The target is a hemerythrin domain-containing protein from Chitinophaga.

Target sequence: MGDNKPIKRSLWLMPLSREHHAGLQCAWKIREGLKYGVETDRIWRYILYFWENHLSSHFRAEEELLYNTSDDALCKQALTEHAAMRELIGLINEDGDEDVRLYKQFADSMEAHIRLEERQLFPLLEATLPAAELAEIGAVLAGEHGTVFKDEYPDEFWIKS

Starting minibinder: MKKTKEEKDSETQLKMFKYLDKIFSDPKNEELSEKVYDNYDKLLDFYIKDGGLTLEEFIKIIQ

Predicted starting complex, target first:
Amino acid sequence: MGDNKPIKRSLWLMPLSREHHAGLQCAWKIREGLKYGVETDRIWRYILYFWENHLSSHFRAEEELLYNTSDDALCKQALTEHAAMRELIGLINEDGDEDVRLYKQFADSMEAHIRLEERQLFPLLEATLPAAELAEIGAVLAGEHGTVFKDEYPDEFWIKS
Amino acid sequence: MKKTKEEKDSETQLKMFKYLDKIFSDPKNEELSEKVYDNYDKLLDFYIKDGGLTLEEFIKIIQ
């Protein structure tokens, strides 16, 4: 863990790792919008688009296939992080759409969550789940998450003009 | 009219994201996908850390 060794992702969890690219890109886009001082409503509409078209489905797949049936502390932590991000979306939606701190918190939470999953949780699951169970989960993921999400959001607020 | 260092870094990051979008959007390109996954740790550092990779280093990973 202290060495900078390459991450080897199982074929079975690869669909989820591909989807993490979109999440990291989402966090980057939010930070660029904050850096440029764009109106927060533009960032909020992007977060809602990203949630409705990608992130909610990604979270549900992880919860239903991997986390809800596990007693492992890392799985419980990931579930807590999912819940916290859902709560942040709710706070922005109801009350906090002009509070730039909530947007920064969402981006930071997304990045930290993906880092937890990629560097700690997925390697643990790949090492500890029975091979037949992991393969069965992978087959479901290949069918339901085999096509990579294309972020085609038209308001490119993250590009400085 | 000169771009700041911060603006140049943002443009570089955008280019890197666009290259990664192509890689992850084409699941049939298994050889390129394997190169990305074999080096995923370095690419994750690119996403998370300022200056983790130069554009030149990134292009070498995906070639």
């Amino acid at each position: 863990m202290g060495d900078n060794k390459p991450i080897k992702r199982s074929l079975w969890l690869m669909p989820l790792s591909r989807e993490h690219h979109a999440g990291l890109q989402c966090a980057w886009k939010i930070r660029e919008g904050l850096k440029y001082g764009v109106e927060t409503d533009r960032i909020w509409r992007y977060i809602l688009y990203f949630w409705e078209n990608h992130l909610s489905s990604h979270f549900r797949a992880e919860e239903e296939l991997l986390y809800n049936t596990s007693d492992d502390a890392l799985c419980k932590q990931a579930l807590t992080e999912h819940a916290a991000m859902r709560e942040l979306i709710g706070l922005i939606n109801e009350d906090g759409d002009e509070d730039v701190r909530l947007y920064k918190q969402f981006a930071d939470s997304m990045e930290a969550h993906i880092r937890l999953e990629e560097r700690q949780l997925f390697p643990l699951l790949e090492a500890t789940l029975p091979a037949a169970e992991l393969a069965e989960i992978g087959a479901v993921l290949a069918g339901e998450h085999g096509t990579v999400f294309k972020d085609e959001y038209p308001d490119e607020f993250w590009i400085k003009s | 009219m000169k771009k700041t260092k911060e603006e140049k870094d943002s443009e570089t990051q955008l280019k890197m994201f666009k290259y990664l979008d192509k890689i992850f959007s084409d699941p049939k390109n298994e050889e390129l996908s394997e190169k990305v996954y074999d080096n995923y740790d370095k690419l994750l550092d690119f996403y998370i850390k300022d200056g983790g990779l130069t554009l030149e280093e990134f292009i070498k990973i995906i070639q």

All structures and outcomes reported here are computational predictions, plausible but not verified by experiment.

The first step, F17→D/L44→F, ranked worse than the starting design. In the binder, F17 on helix 1 had rested against target Q25 and W28, and L44 on helix 2 against target R119. The variant could not be placed reliably. Replacing a packed aromatic ring with a small charged group was a plausible cause, although the two mutations were not separated.

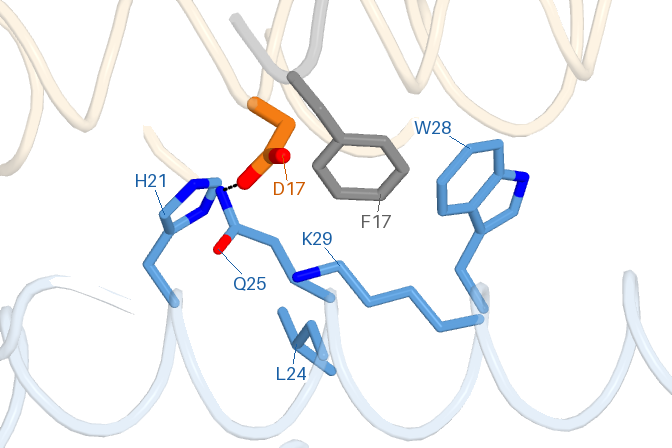
F17→D near target H21, Q25 and W28, with the old side chain in gray, the new one in orange and target residues in blue. These views use one predicted model apiece and draw its polar contacts as dashes; the text counts only contacts that most of the models share.

Y40→W, on helix 2, increased predicted affinity and became the current lead. The tyrosine had packed against target E118, whereas the tryptophan hydrogen-bonded to E118 and also reached target H21. Binder Y37 gained contacts with target S10 and L11, while binder D45 lost its salt bridge to target R115. The indole probably helped by combining a broader surface with a hydrogen-bond donor.

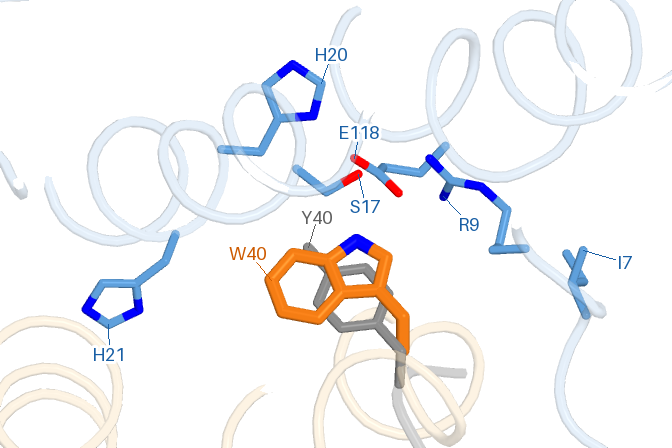
Y40→W with target S17, H20, H21 and E118.

F24→L/E34→L was predicted to be neutral and was not retained. On helix 1, the smaller leucine at position 24 kept the contacts with target R18 and H21 but no longer reached V148. On helix 2, L34 lay against target L11 and M14 just as the glutamate had, so the interface changed little.

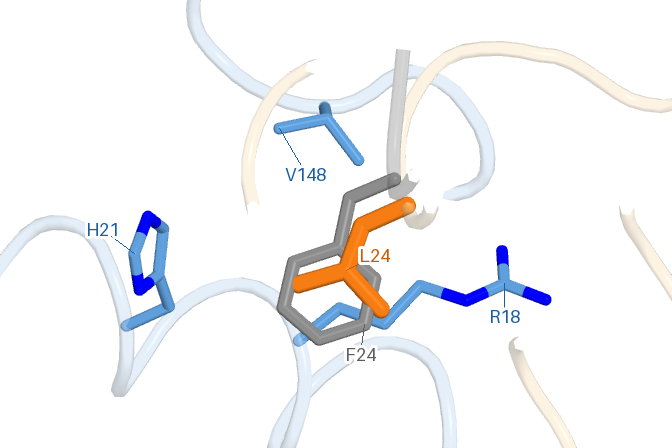
F24→L with target R18, H21 and V148.

W40→E underperformed the current lead in silico. No dependable binding mode was found to replace the one in which the indole met target H21 and E118. Glutamate offers less packing surface and would bring a negative charge close to E118, both likely disadvantages.

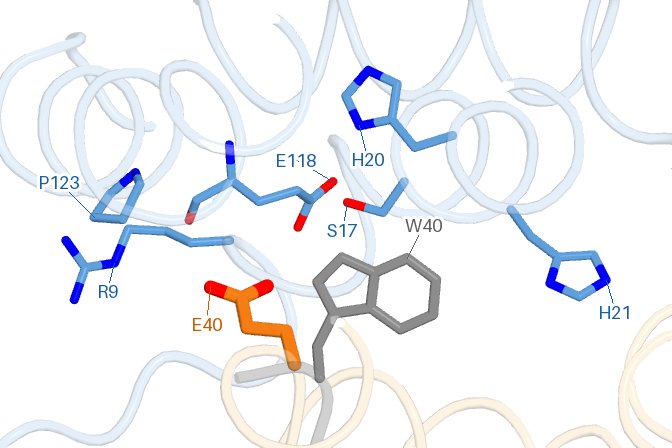
W40→E with target H20, H21 and E118.

With S10→E/D45→K, predicted affinity decreased sharply. Binder S10, on helix 1, had hydrogen-bonded to target E32 and K35, and binder D45 had formed a salt bridge with target R119. The variant's position on the target was uncertain. Each mutation could have set like charges together, E10 beside E32 and K45 beside R119, and either might explain the loss.

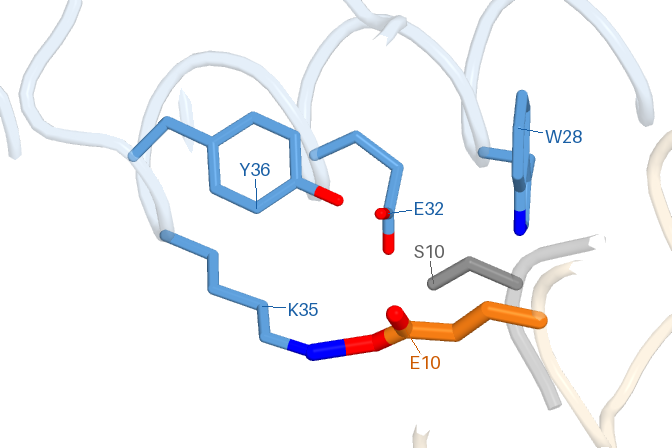
S10→E with target W28, E32, K35 and Y36.

Q13→D/L20→I, both on helix 1, ranked far better and gave the new lead. D13 preserved the glutamine's packing and hydrogen bond with target W28, and I20 touched target H21 as the leucine had. Elsewhere, binder W40 gained target H20 and binder L44 exchanged target E118 for L24, while salt bridges from binder E6 and D41 were lost. The unchanged local contacts did not explain so large a gain, which may have reflected a subtle reseating of the helices.

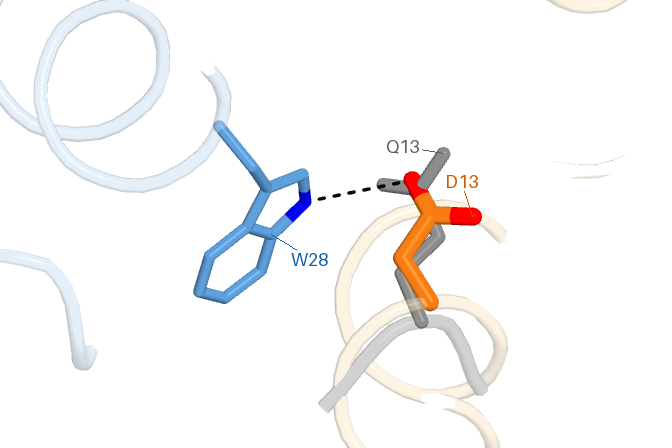
Q13→D with target W28.

The next step, M16→S/F24→L, was predicted to be strongly deleterious. Neither residue at position 16 of helix 1 engaged the target consistently. Binder L24 kept target H21 but lost R18 and V148. Despite some new contacts elsewhere, hydrogen bonds from binder S10 to target K35 and from binder D13 to target W28 also disappeared. Because F24→L had been tolerated in another combination, suspicion fell on serine, which favors helices less than methionine does.

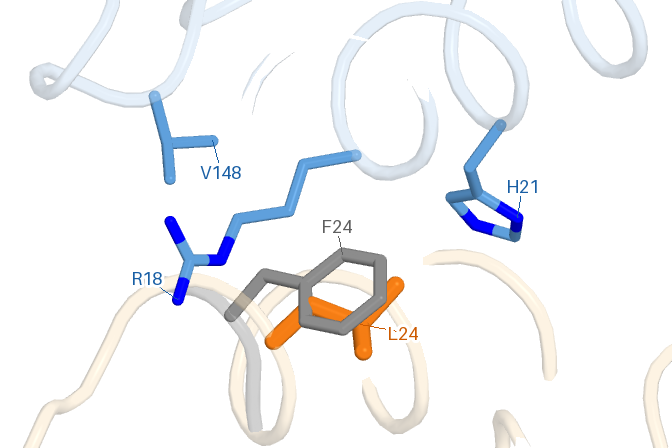
F24→L with target R18, H21 and V148.

S10→L/D13→L ranked far worse than the current lead. The original binder residues had supplied hydrogen bonds, S10 to target E32 and K35 and D13 to target W28, that leucine side chains cannot make. No reliable complex emerged. A bulky nonpolar group between two charged target residues seemed a poor fit, but its effect was not isolated.

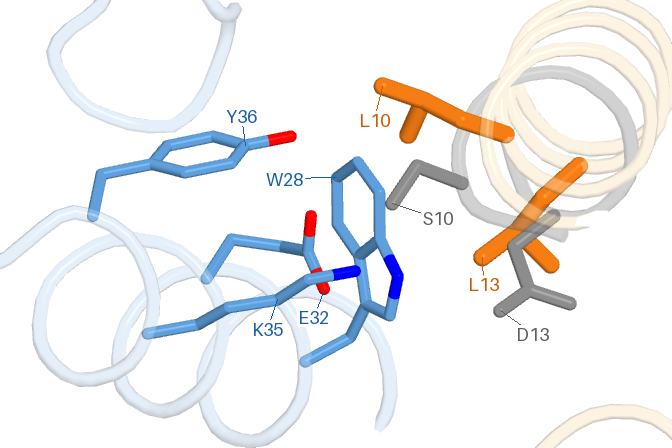
S10→L/D13→L with target W28, E32, K35 and Y36.

Predicted affinity also fell steeply with F17→P/Y37→M. Binder F17 had covered target H21, L24, Q25 and W28. Binder Y37, on helix 2, had packed along target R9, S10, L11, M14 and S17, hydrogen-bonding to R9 and the S10 backbone. The variant had no well-defined placement. Both rings were gone, along with the tyrosine hydroxyl, and proline probably distorted helix 1.

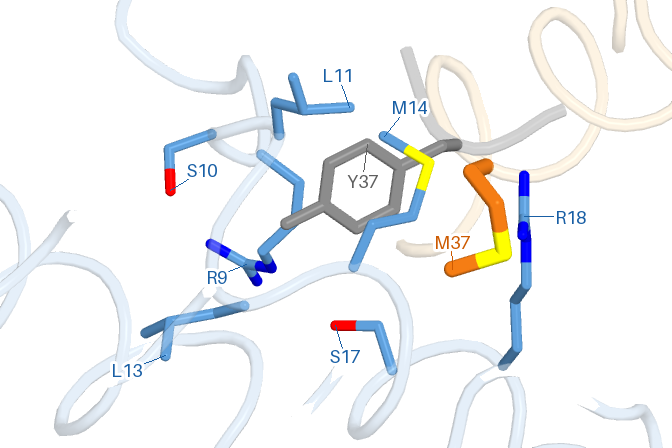
Y37→M with target R9, S10, L11, M14 and S17.

E34→L alone left the ranking essentially unchanged and was not kept. Leucine contacted the same target residues as glutamate, L11 and M14, while binder W40 lost touch with target H20. The aliphatic part of glutamate apparently served this nonpolar patch about as well.

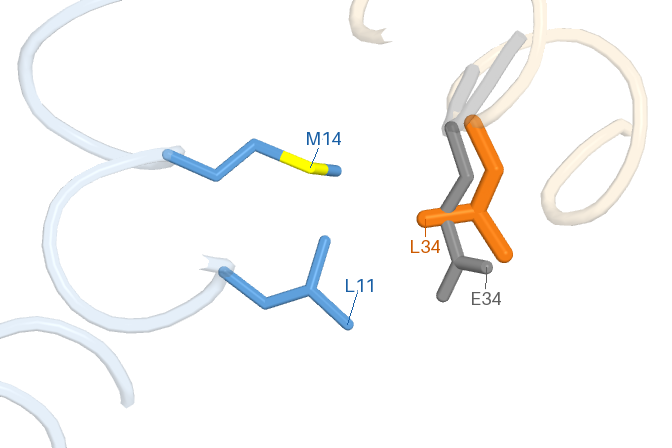
E34→L with target L11 and M14.

D13→F/D21→N performed on a par with the current lead in silico, so the lead stood. F13 packed against target W28 without the hydrogen bond, and N21, also on helix 1, retained the aspartate's hydrogen bonds to target H21 and Q25. Neither the hydrogen bond at position 13 nor the charge at position 21 therefore appeared essential.

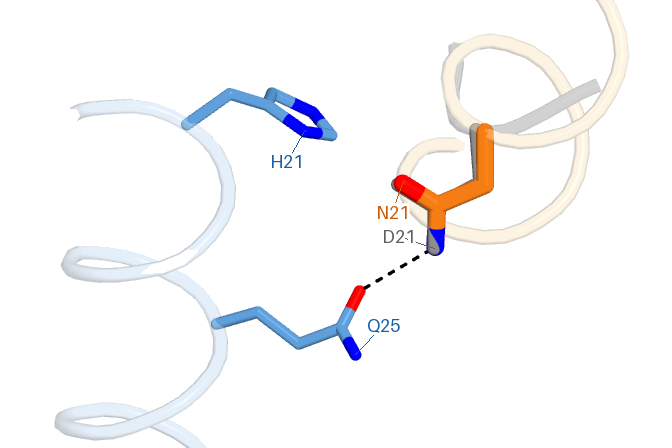
D21→N with target H21 and Q25.

Y19→E/F24→L outperformed the current lead in silico and replaced it. Position 19, on helix 1, had no persistent target contact before or after, and binder L24 retained target H21 and V148 while losing R18. Binder L14 gained target I159, Y37 a hydrogen bond to the target R9 backbone, and W40 target I7, although binder F17 and E34 shed some packing. F24→L had now appeared in neutral, deleterious and beneficial pairs, suggesting that its partner or the background mattered. Any benefit from E19 was presumably indirect.

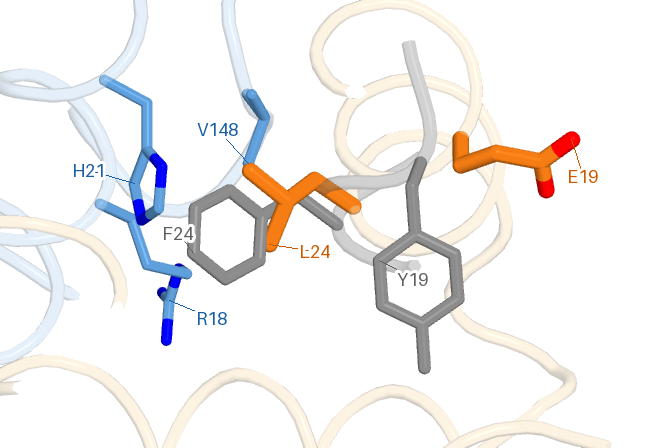
Y19→E/F24→L with target R18, H21 and V148.

L44→A/Y47→F, both on helix 2, was predicted to be highly deleterious. Binder L44 had packed against target E118 and R119, whereas alanine made only a backbone hydrogen bond with target R115. Binder Y47 had hydrogen-bonded to target H21 and Q25 and packed against these and target L24, but phenylalanine held no lasting contact. The binder shifted on the target, probably because the leucine's bulk, the tyrosine's hydroxyl or both had fixed helix 2 in place.

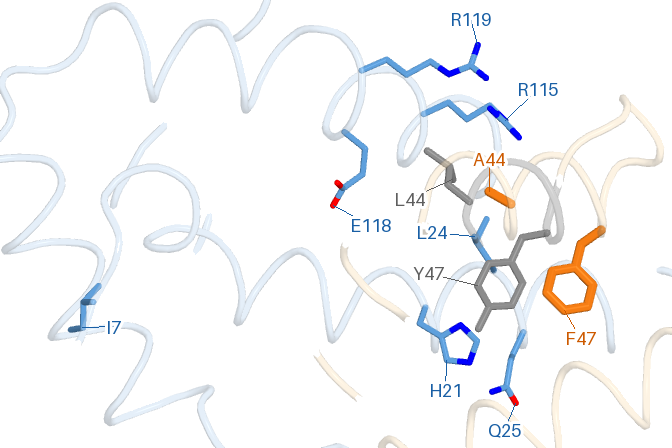
L44→A/Y47→F with target H21, L24, Q25, R115, E118 and R119.

I20→L, which restored the starting residue, ranked far worse. Both isomers touched target H21, but the surrounding contacts rearranged. Binder F17 lost target Q25, binder L24 lost target H21, and binder Y37 gave up its bond to the target R9 backbone while gaining R18 and H21. This single mutation suggested that isoleucine's β-branched shape helped seat the binder, and that it had contributed to the earlier gain from Q13→D/L20→I.

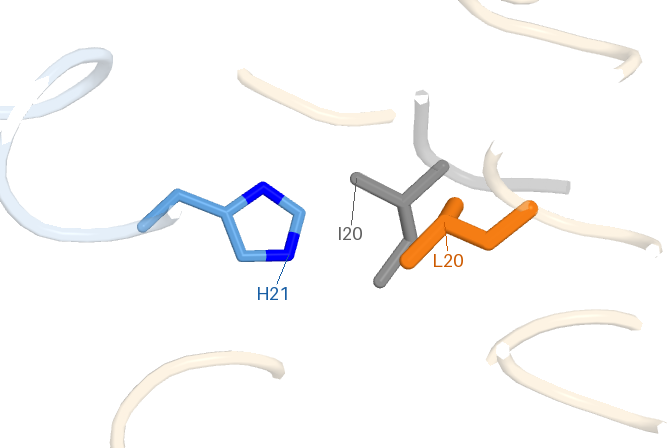
I20→L with target H21.

For E6→K/D13→K, predicted affinity decreased substantially. On helix 1, K6 still touched target K35 but could not form the glutamate's salt bridge, and K13 packed against target W28 without a hydrogen bond. Since that bond had been dispensable in D13→F/D21→N, the added positive charge near K35 was a likelier cause, though neither lysine was tested alone.

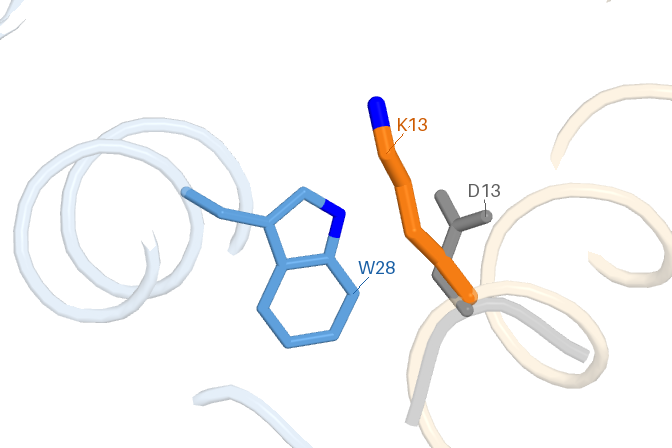
D13→K with target W28.

F17→Q underperformed by a wide margin in silico. The phenylalanine had packed against target Q25 and W28, and with glutamine the binder could not be positioned with any certainty. A flexible polar side chain apparently could not replace the ring, consistent with the losses in both other variants mutated at this position.

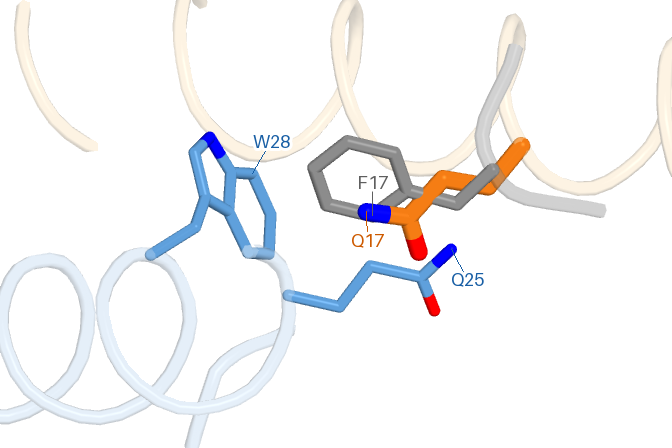
F17→Q laid onto the current lead's pose, with target Q25 and W28.

The best design overall carried Q13→D/Y19→E/L20→I/F24→L/Y40→W. It ranked far better than the starting design, and its interface was predicted with confidence.

Final sequence: MKKTKEEKDSETDLKMFKEIDKILSDPKNEELSEKVYDNWDKLLDFYIKDGGLTLEEFIKIIQ

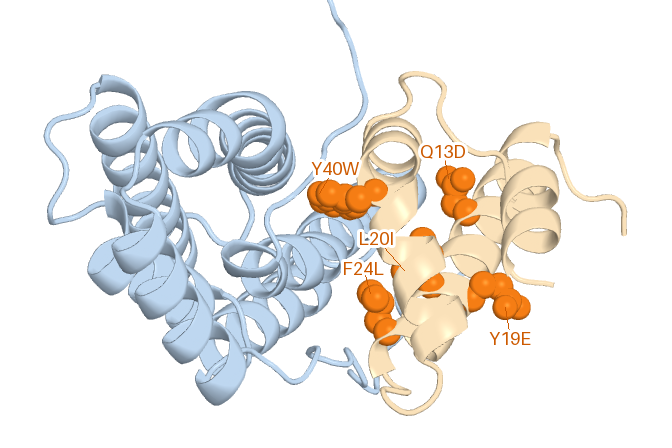
The final complex, with the target in pale blue, the binder in pale orange and side chains that differ from the start as orange spheres.

The predictions favored a binder whose two helices enclosed target H21 and covered the surface extending to W28. Single mutations supported three binder positions most clearly: an aromatic F17 against target Q25 and W28, a β-branched I20 against target H21, and a large W40 that packed on target H20 and H21 and hydrogen-bonded to E118. Paired mutations, with less certainty, favored keeping binder Y37 near target R9 and M14, L44 against target E118 and R119, and Y47 hydrogen-bonded to target H21 and Q25. They also favored a small polar residue at position 10 for target E32 and K35, and acidic residues at positions 6 and 45 opposite target K35 and R119.

Binder positions 13 (Q, D or F), 21 (D or N) and 34 (E or L) appeared more permissive, and leucine was acceptable at position 24 in some combinations. The predictions argued against polar residues or proline at position 17, leucine at 20, an acid at 40, and combinations that placed lysine near the target's basic residues or stripped hydrogen-bonding groups from positions 10 and 47.